How can a small protein hold on to a surface that is partly oily and partly polar? The site considered here, on nitrogen regulatory protein P-II from a Clostridiales bacterium, combines strands rich in hydrophobic side chains with loops bearing glycines, histidines and lysine. A binder has to fit that shape and make up for any hydrogen bonds to water that it displaces.

Target sequence: MQGNIQLILAVVNRGFADEAMDAAREAGAAGGTIIHAKGTGDGDDTKFYGITIQHEKEMLIILTSACDRKAIMQAVSTRVGIHTPGQGIVFSLPVSSAVGLMGEYDCEEEDASQNP

The starting design is a 66-residue minibinder: SVYTLDDLEDEEKLNEFAEAIFEVMPQNQKNHFKLSDEILKEALREGLRELVRIAKKNGWKFVFEV

Co-folded model of the target and the binder:
């Protein structure tokens, strides 16, 4: 029913993005984009002496309708969320047209359903 | 390219990361909802800004590579 488009982002530990995508697809996602963690053999050249415990993450990016948003987010959270080995977070935001581009979508005030 | 949380606090690097993500997105995903490239890129930038906000608020540290 909702026509709005939502961007869903899920950030998971290395190795869990494929599982997250599977969960999303099962919940109705048409597809998504995965940013995989690098499997470097020599990641030490980028290390600093600051002891930062950084965990390599993968990101899953899904565009979906507002109607499917909640189901997809719940499925991903259940499969790879914060209480799983994937320790993932998932959130969404609306994809709004740039203001100058809204005419294409807005098509003006349709509520004037009378008078041509 | 490798992006840490600290990198994404810099708008230039955040924009760079959003562009890199856009480049790897499949065309059918970009076209599915008939959104312009600029709208998608802006949505990606906003998503990254929200991720940074969440991570900083919770003290998370992470790194991405594209």
């Amino acid at each position: 029913m909702q026509g709005n488009i939502q961007l869903i982002l899920a950030v998971v530990n290395r190795g869990f993005a494929d599982e997250a995508m599977d969960a999303a697809r099962e919940a109705g996602a048409a597809g998504g984009t995965i940013i995989h963690a690098k499997g470097t053999g020599d990641g030490d050249d980028t290390k600093f002496y600051g002891i930062t415990i950084q965990h390599e993450k993968e990101m899953l990016i899904i565009l979906t309708s507002a109607c499917d948003r909640k189901a997809i987010m719940q499925a991903v959270s259940t499969r790879v969320g914060i209480h799983t080995p994937g320790q993932g977070i998932v959130f969404s935001l609306p994809v709004s047209s740039a203001v100058g581009l809204m005419g294409e979508y807005d098509c003006e005030e349709e509520d004037a359903s009378q008078n041509p | 390219s490798v992006y840490t949380l600290d990198d994404l606090e810099d708008e230039e690097k955040l924009n760079e990361f959003a562009e890199a993500i856009f480049e790897v997105m499949p065309q059918n995903q970009k076209n599915h909802f008939k959104l312009s490239d600029e709208i998608l890129k802006e949505a990606l930038r906003e998503g990254l800004r929200e991720l940074v906000r969440i991570a900083k608020k919770n003290g998370w540290k992470f790194v991405f590579e594209v």

All structures and binding effects here are model predictions, and experiments might show something different. Each candidate makes one or more replacements in the parent sequence, meaning the best design so far, and is compared with it. Target residues are always labelled as such; all others belong to the binder.

Q: Is the I39T variant a stronger binder?

A: No, it is predicted to bind about as well. In helix 4, I39 only grazes target V95, S96 and S97, and threonine still brushes the first two. A salt bridge from E65 to target K38 disappears elsewhere. So marginal a contact seems to tolerate a smaller, more polar residue. The parent sequence stays.

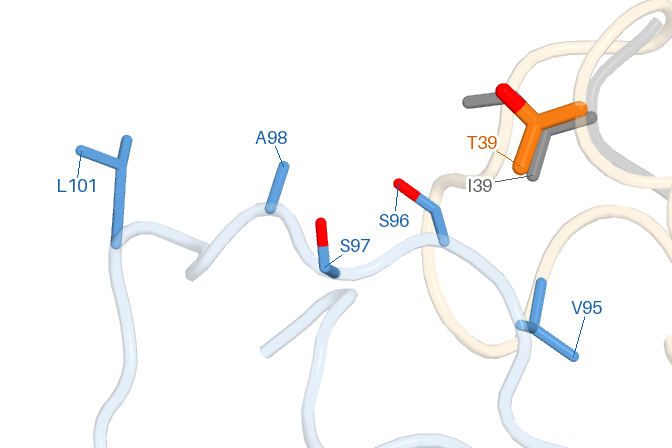
I39T near target V95, S96 and S97, with the old side chain gray, the new one orange and target residues blue. These views use one predicted model apiece and draw its polar contacts as dashes; the discussion ignores those that don't recur across predictions.

Q: What verdict would you give L51K for binding the target?

A: Very unfavourable; predicted binding drops sharply. L51, in helix 4, rests against target V11 and F91. With lysine there, no reliable bound arrangement emerges, probably because this hydrophobic patch offers nothing to compensate a buried charge.

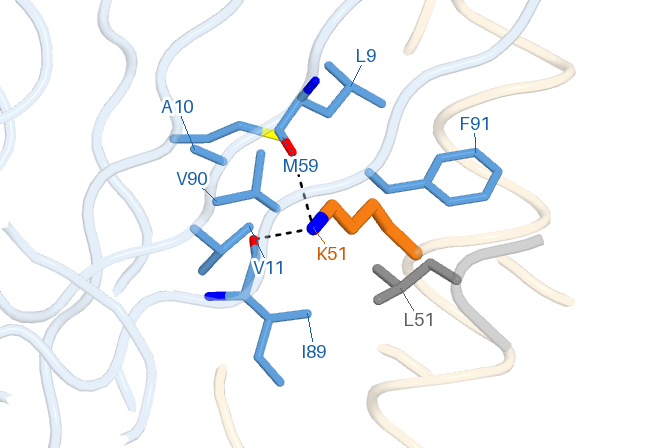
L51K with target L9, V11, M59, I89 and F91.

Q: Can you tell me how binding shifts, if at all, with L40E?

A: It shifts far downward in the model. Leucine and glutamate both reach target L63 from helix 4, and K61 even gains a backbone hydrogen bond with target T40. Touching is evidently not enough: a carboxylate likely pays heavily for giving up water beside a leucine.

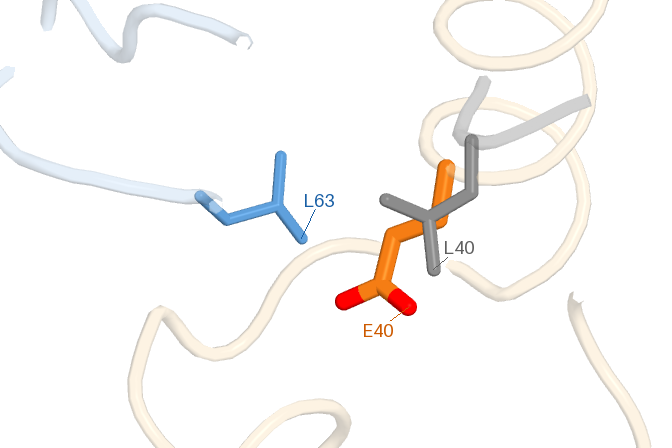
L40E beside target L63.

Q: How does S36P look for binding?

A: Promising: predicted binding improves. Neither serine nor proline at this loop position keeps a steady hold on the target. Elsewhere, V2 comes to lie against target K38, while E65 loses its salt bridge to that lysine. The contacts offer no clear explanation, though proline may stiffen the loop leading into helix 4. S36P joins the parent sequence.

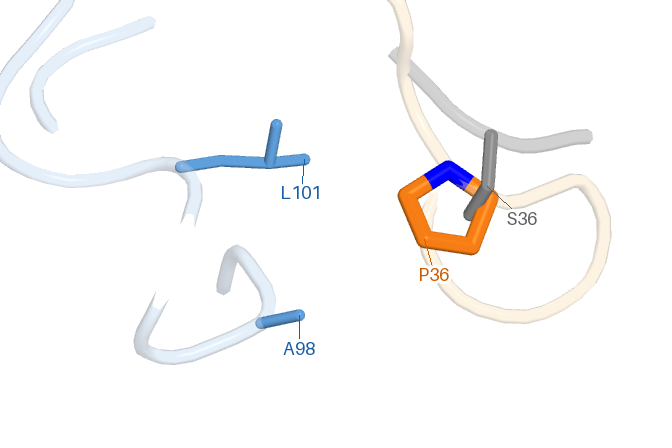
S36P with target A98 and L101.

Q: Is the Q29F/E46R variant a stronger binder?

A: No, it is predicted to be much weaker, with no dependable placement on the target. In the parent sequence, Q29 in helix 3 sits against target G32 and hydrogen-bonds to target T33 and the backbone of target I61. E46 in helix 4 merely skims target L93. A phenylalanine side chain cannot make those bonds, which is a plausible cause, but the arginine may contribute too.

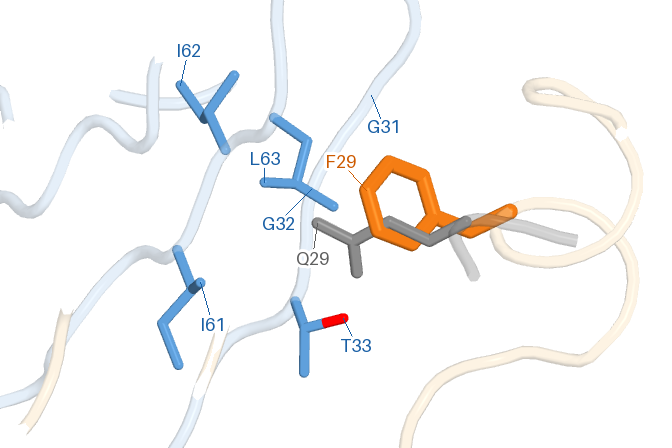
Q29F with target G32, T33 and I61.

Q: What verdict would you give I21E/E46A?

A: Strongly unfavourable; computed binding falls a long way. I21 in helix 2 normally nestles against target I35 and I61. The binder now adopts a different pose, with E21 against target L93, and A46 against target I53 instead of near target L93. A charge may be unwelcome between the target's isoleucines, although the paired replacements prevent firm blame.

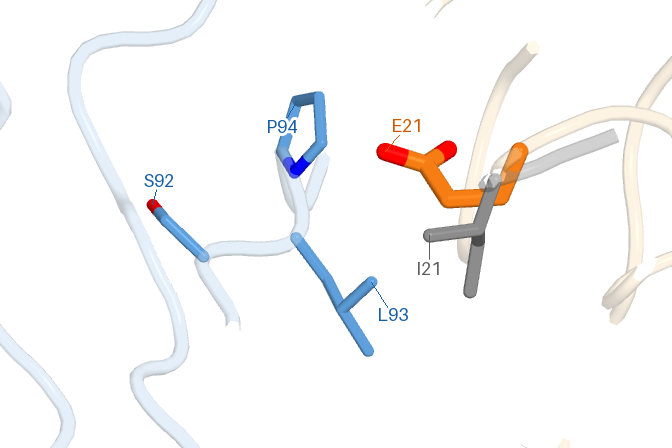
I21E near target S92, L93 and P94, with the old binder laid onto the new pose.

Q: How does binding shift, if at all, with L40F?

A: It shifts downward in the prediction. Phenylalanine keeps the leucine's contact with target L63, so the contacts alone do not explain the loss. Taken with L40E, this suggests that the spot selects for shape as well as oiliness, and that a broad, rigid ring fits less well than leucine.

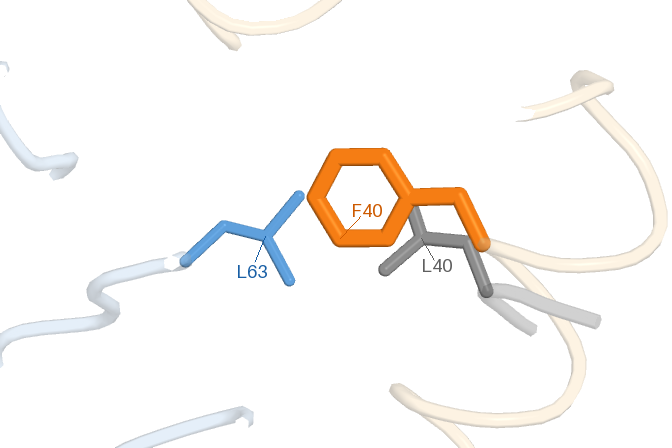
L40F beside target L63.

Q: How does F17L/E46S look for binding?

A: Poor; modelled binding deteriorates. F17 in helix 2 covers target I35 and M59, whereas leucine makes no lasting contact. Serine at 46 skims target L93 as glutamate did. V2 leaves target K38, and F64 leaves target I35 and K57. New contacts from F62 and F64 to target A37, and a restored salt bridge from E65 to target K38, do not make up the difference. Leucine's shorter reach may be responsible, but it is not tested alone.

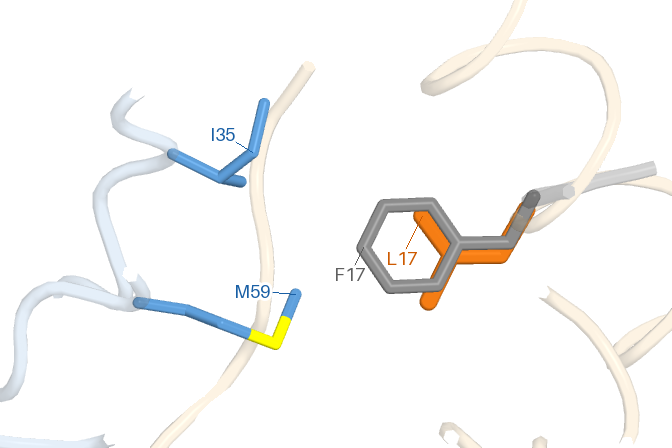
F17L with target I35 and M59.

Q: Is the L48A variant a stronger binder?

A: No, it is expected to be weaker. L48 in helix 4 touches target M59, and alanine falls short. F17 also loses target M59, L51 loses target V11 and V2 loses target K38, although F62 and F64 gain target A37 and K61 forms a backbone hydrogen bond with target T40. The leucine probably supports a whole hydrophobic cluster, which rearranges without it.

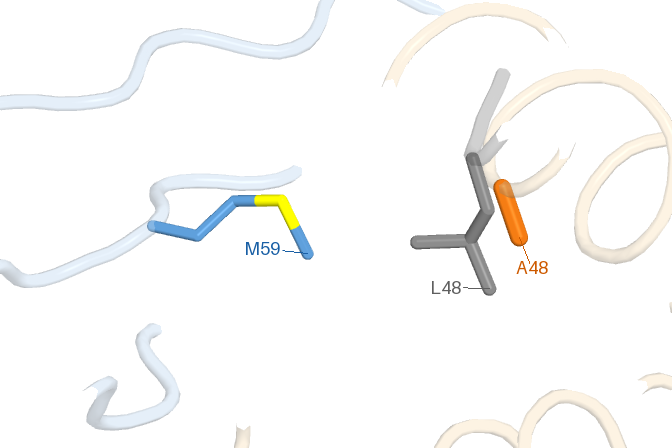
L48A beside target M59.

Q: What verdict would you give N28W/V63E?

A: Favourable; predicted binding goes up. N28 in helix 3 has no stable contact, but tryptophan lies against target A30 and G31, whose tiny residues leave room for a flat ring. In strand 2, E63 retains valine's backbone hydrogen bond and close contact with target K38. P26 slips away from target T33. The added ring surface could help, as could a negative charge near the lysine, though no salt bridge appears. Neither replacement can be credited alone, and both enter the parent sequence.

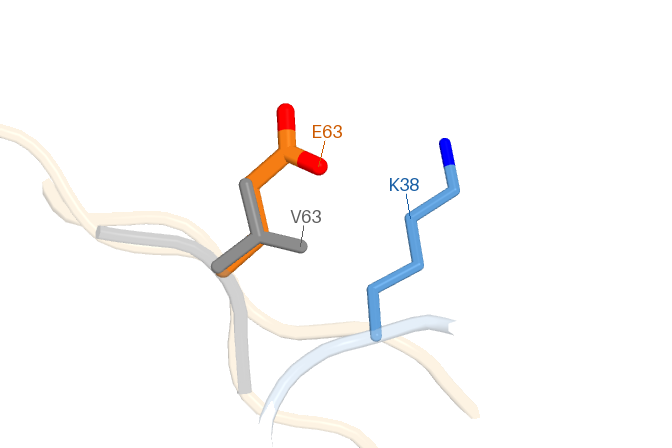
V63E beside target K38.

Q: Could you tell me how binding shifts with E50D/K61R?

A: The model shifts it downward. Aspartate preserves the contact from position 50 in helix 4 to target F91. In the loop, K61 brushes target Q54, H55 and K57, while arginine brushes target T40 and Q54. F17 and F64 lose target I35, V2 loses target K38, and F64 gains target A37. Both replacements conserve charge, so altered side-chain shape may be unsettling the fit, but their effects cannot be separated.

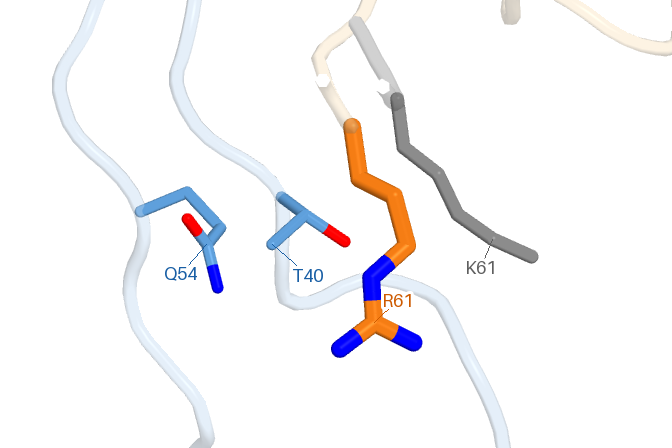
K61R near target T40 and Q54.

Q: How does F33L/E65Q look for binding?

A: Very poor; predicted binding deteriorates severely. Leucine at loop position 33 still meets target I5, L63 and T64, though with a smaller side chain. In strand 2, Q65 keeps the backbone hydrogen bond with target H36 but loses glutamate's contact with target K38 and its hydrogen bond to the backbone of target G39. F17 leaves target I35 and M59, V2 leaves target K38, and F64 gains target A37. Looser filling, the missing charge or both could be at fault.

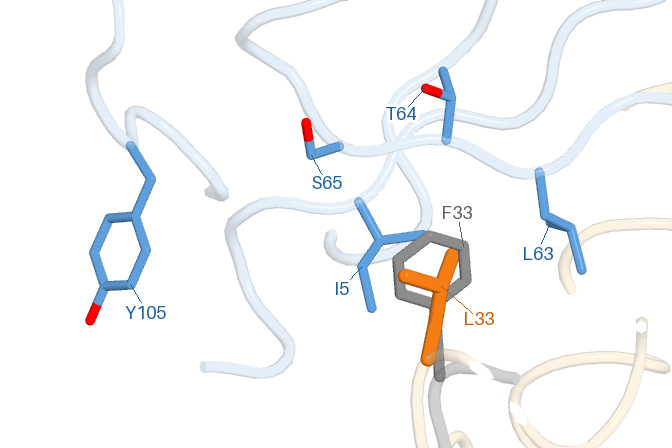
F33L with target I5, L63 and T64.

Q: Is the F33W/F64Q variant a stronger binder?

A: No, it is predicted to be far weaker, and the model cannot settle on a bound position. F33 ordinarily sits against target I5, L63 and T64, and F64 in strand 2 against target I35, K57, E58 and M59. Tryptophan might crowd the first site, while glutamine removes an aromatic surface from the second. Either could account for the result.

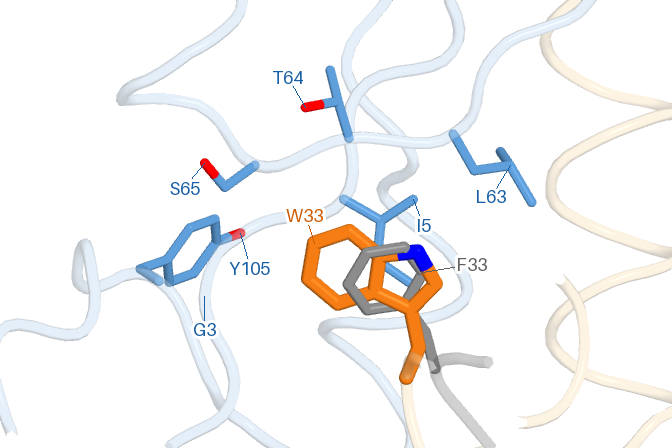
F33W with target I5, L63 and T64.

Q: What verdict would you give K61E?

A: Neutral; computed binding is flat. Lysine's glancing contacts with target Q54, H55 and K57 give way to a glutamate that leans on target H55 and hydrogen-bonds to it. At this apparently peripheral position, the new bond may simply replace one with water. The parent sequence keeps K61.

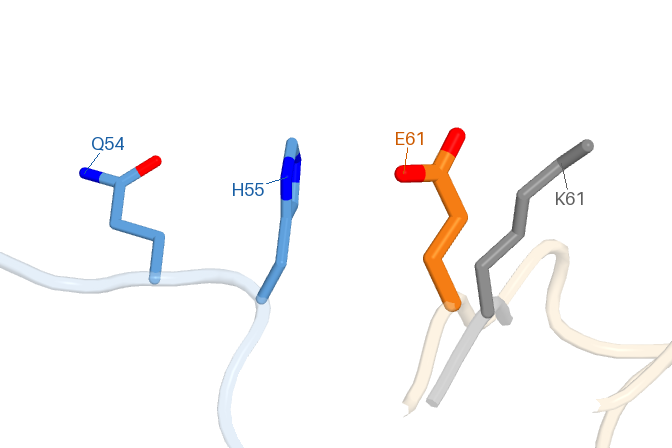
K61E near target Q54 and H55.

Q: How does binding shift, if at all, with F64Y?

A: It shifts downward, according to the prediction. Tyrosine retains target I35, K57 and M59 but not target E58, and F17 loses target I35. The added hydroxyl gains no evident hydrogen bond, so it may just nudge the ring and its neighbours out of a snug arrangement.

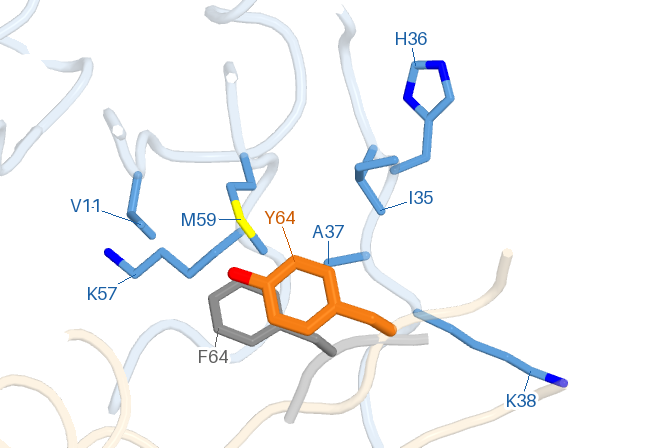
F64Y with target I35, K57 and M59.

Q: How does Q29L look for binding?

A: Very poor; modelled binding declines steeply. Leucine still touches target G32 but cannot hydrogen-bond to target T33 or the backbone of target I61. V2 and E63 lose side-chain contact with target K38 and F17 loses target I35, while M25 gains target L63 and F64 gains target A37. This single replacement suggests that the glutamine's amide is crucial, consistent with Q29F/E46R.

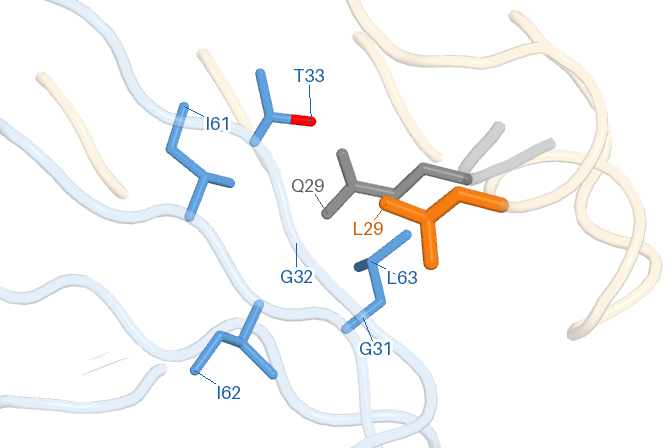
Q29L with target G32, T33 and I61.

Q: Is the I21A variant a stronger binder?

A: No, it is predicted to be much weaker. The contacts with target I35 and I61 vanish, and the binder takes another pose in which alanine only grazes target L93. The pose also changed with I21E/E46A, but no charge is introduced here, so losing isoleucine's hydrophobic bulk appears sufficient to dislodge it.

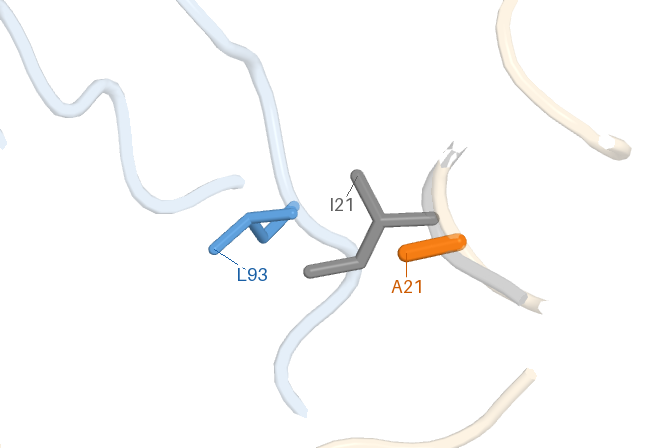
I21A near target L93, with the old binder laid onto the new pose.

Q: What verdict would you give F17W?

A: Unfavourable; predicted binding goes down. Tryptophan keeps target I35 but loses target M59, and the side chains of V2 and E63 come away from target K38. Neither this larger ring nor the leucine tried earlier spans both target residues, suggesting that phenylalanine has the size and shape for the gap.

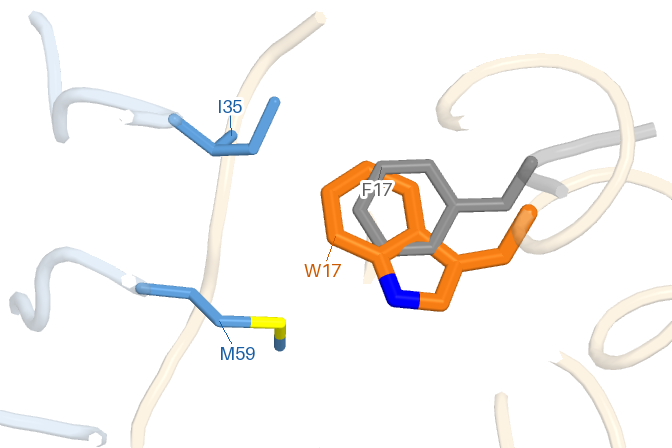
F17W with target I35 and M59.

The best design overall carries S36P/N28W/V63E. It is predicted to bind far better than the start, with a confidently modelled interface.

Final sequence: SVYTLDDLEDEEKLNEFAEAIFEVMPQWQKNHFKLPDEILKEALREGLRELVRIAKKNGWKFEFEV

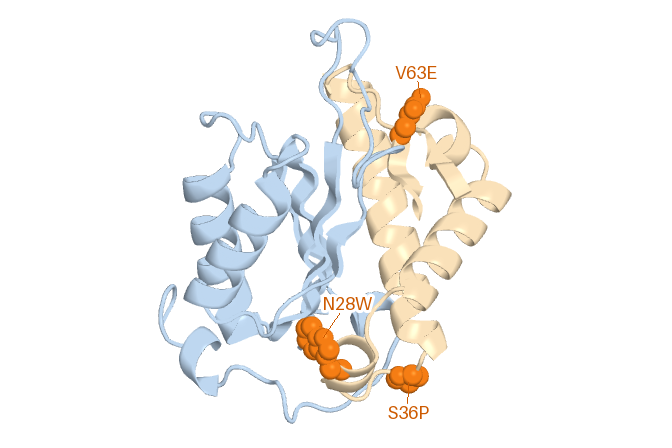
The whole final complex, with the target pale blue, the binder pale orange and side chains that differ from the start as orange spheres.

For this target, the predictions favor closely fitted hydrophobic side chains over the strands: I21 against target I35 and I61, F17 across target I35 and M59, L40 on target L63, L48 on target M59 and L51 by target V11. F64 beside target I35 and M59 is preferred without a hydroxyl. F33 against target I5, L63 and T64 also seems worth keeping, though it was only changed in combination.

The predictions also favor polar groups with specific partners, above all the amide of Q29 bonding to target T33 and the backbone of target I61. Strand 2 adds backbone pairing from E63 and E65 to target K38 and H36. Proline at 36 and the W28/E63 pair improve predicted binding, while position 39 tolerates threonine and position 61 glutamate. What the models discourage is putting charge at 40 or 51, shrinking 21 or 48, enlarging 17 or 40, and replacing Q29 with a nonpolar residue.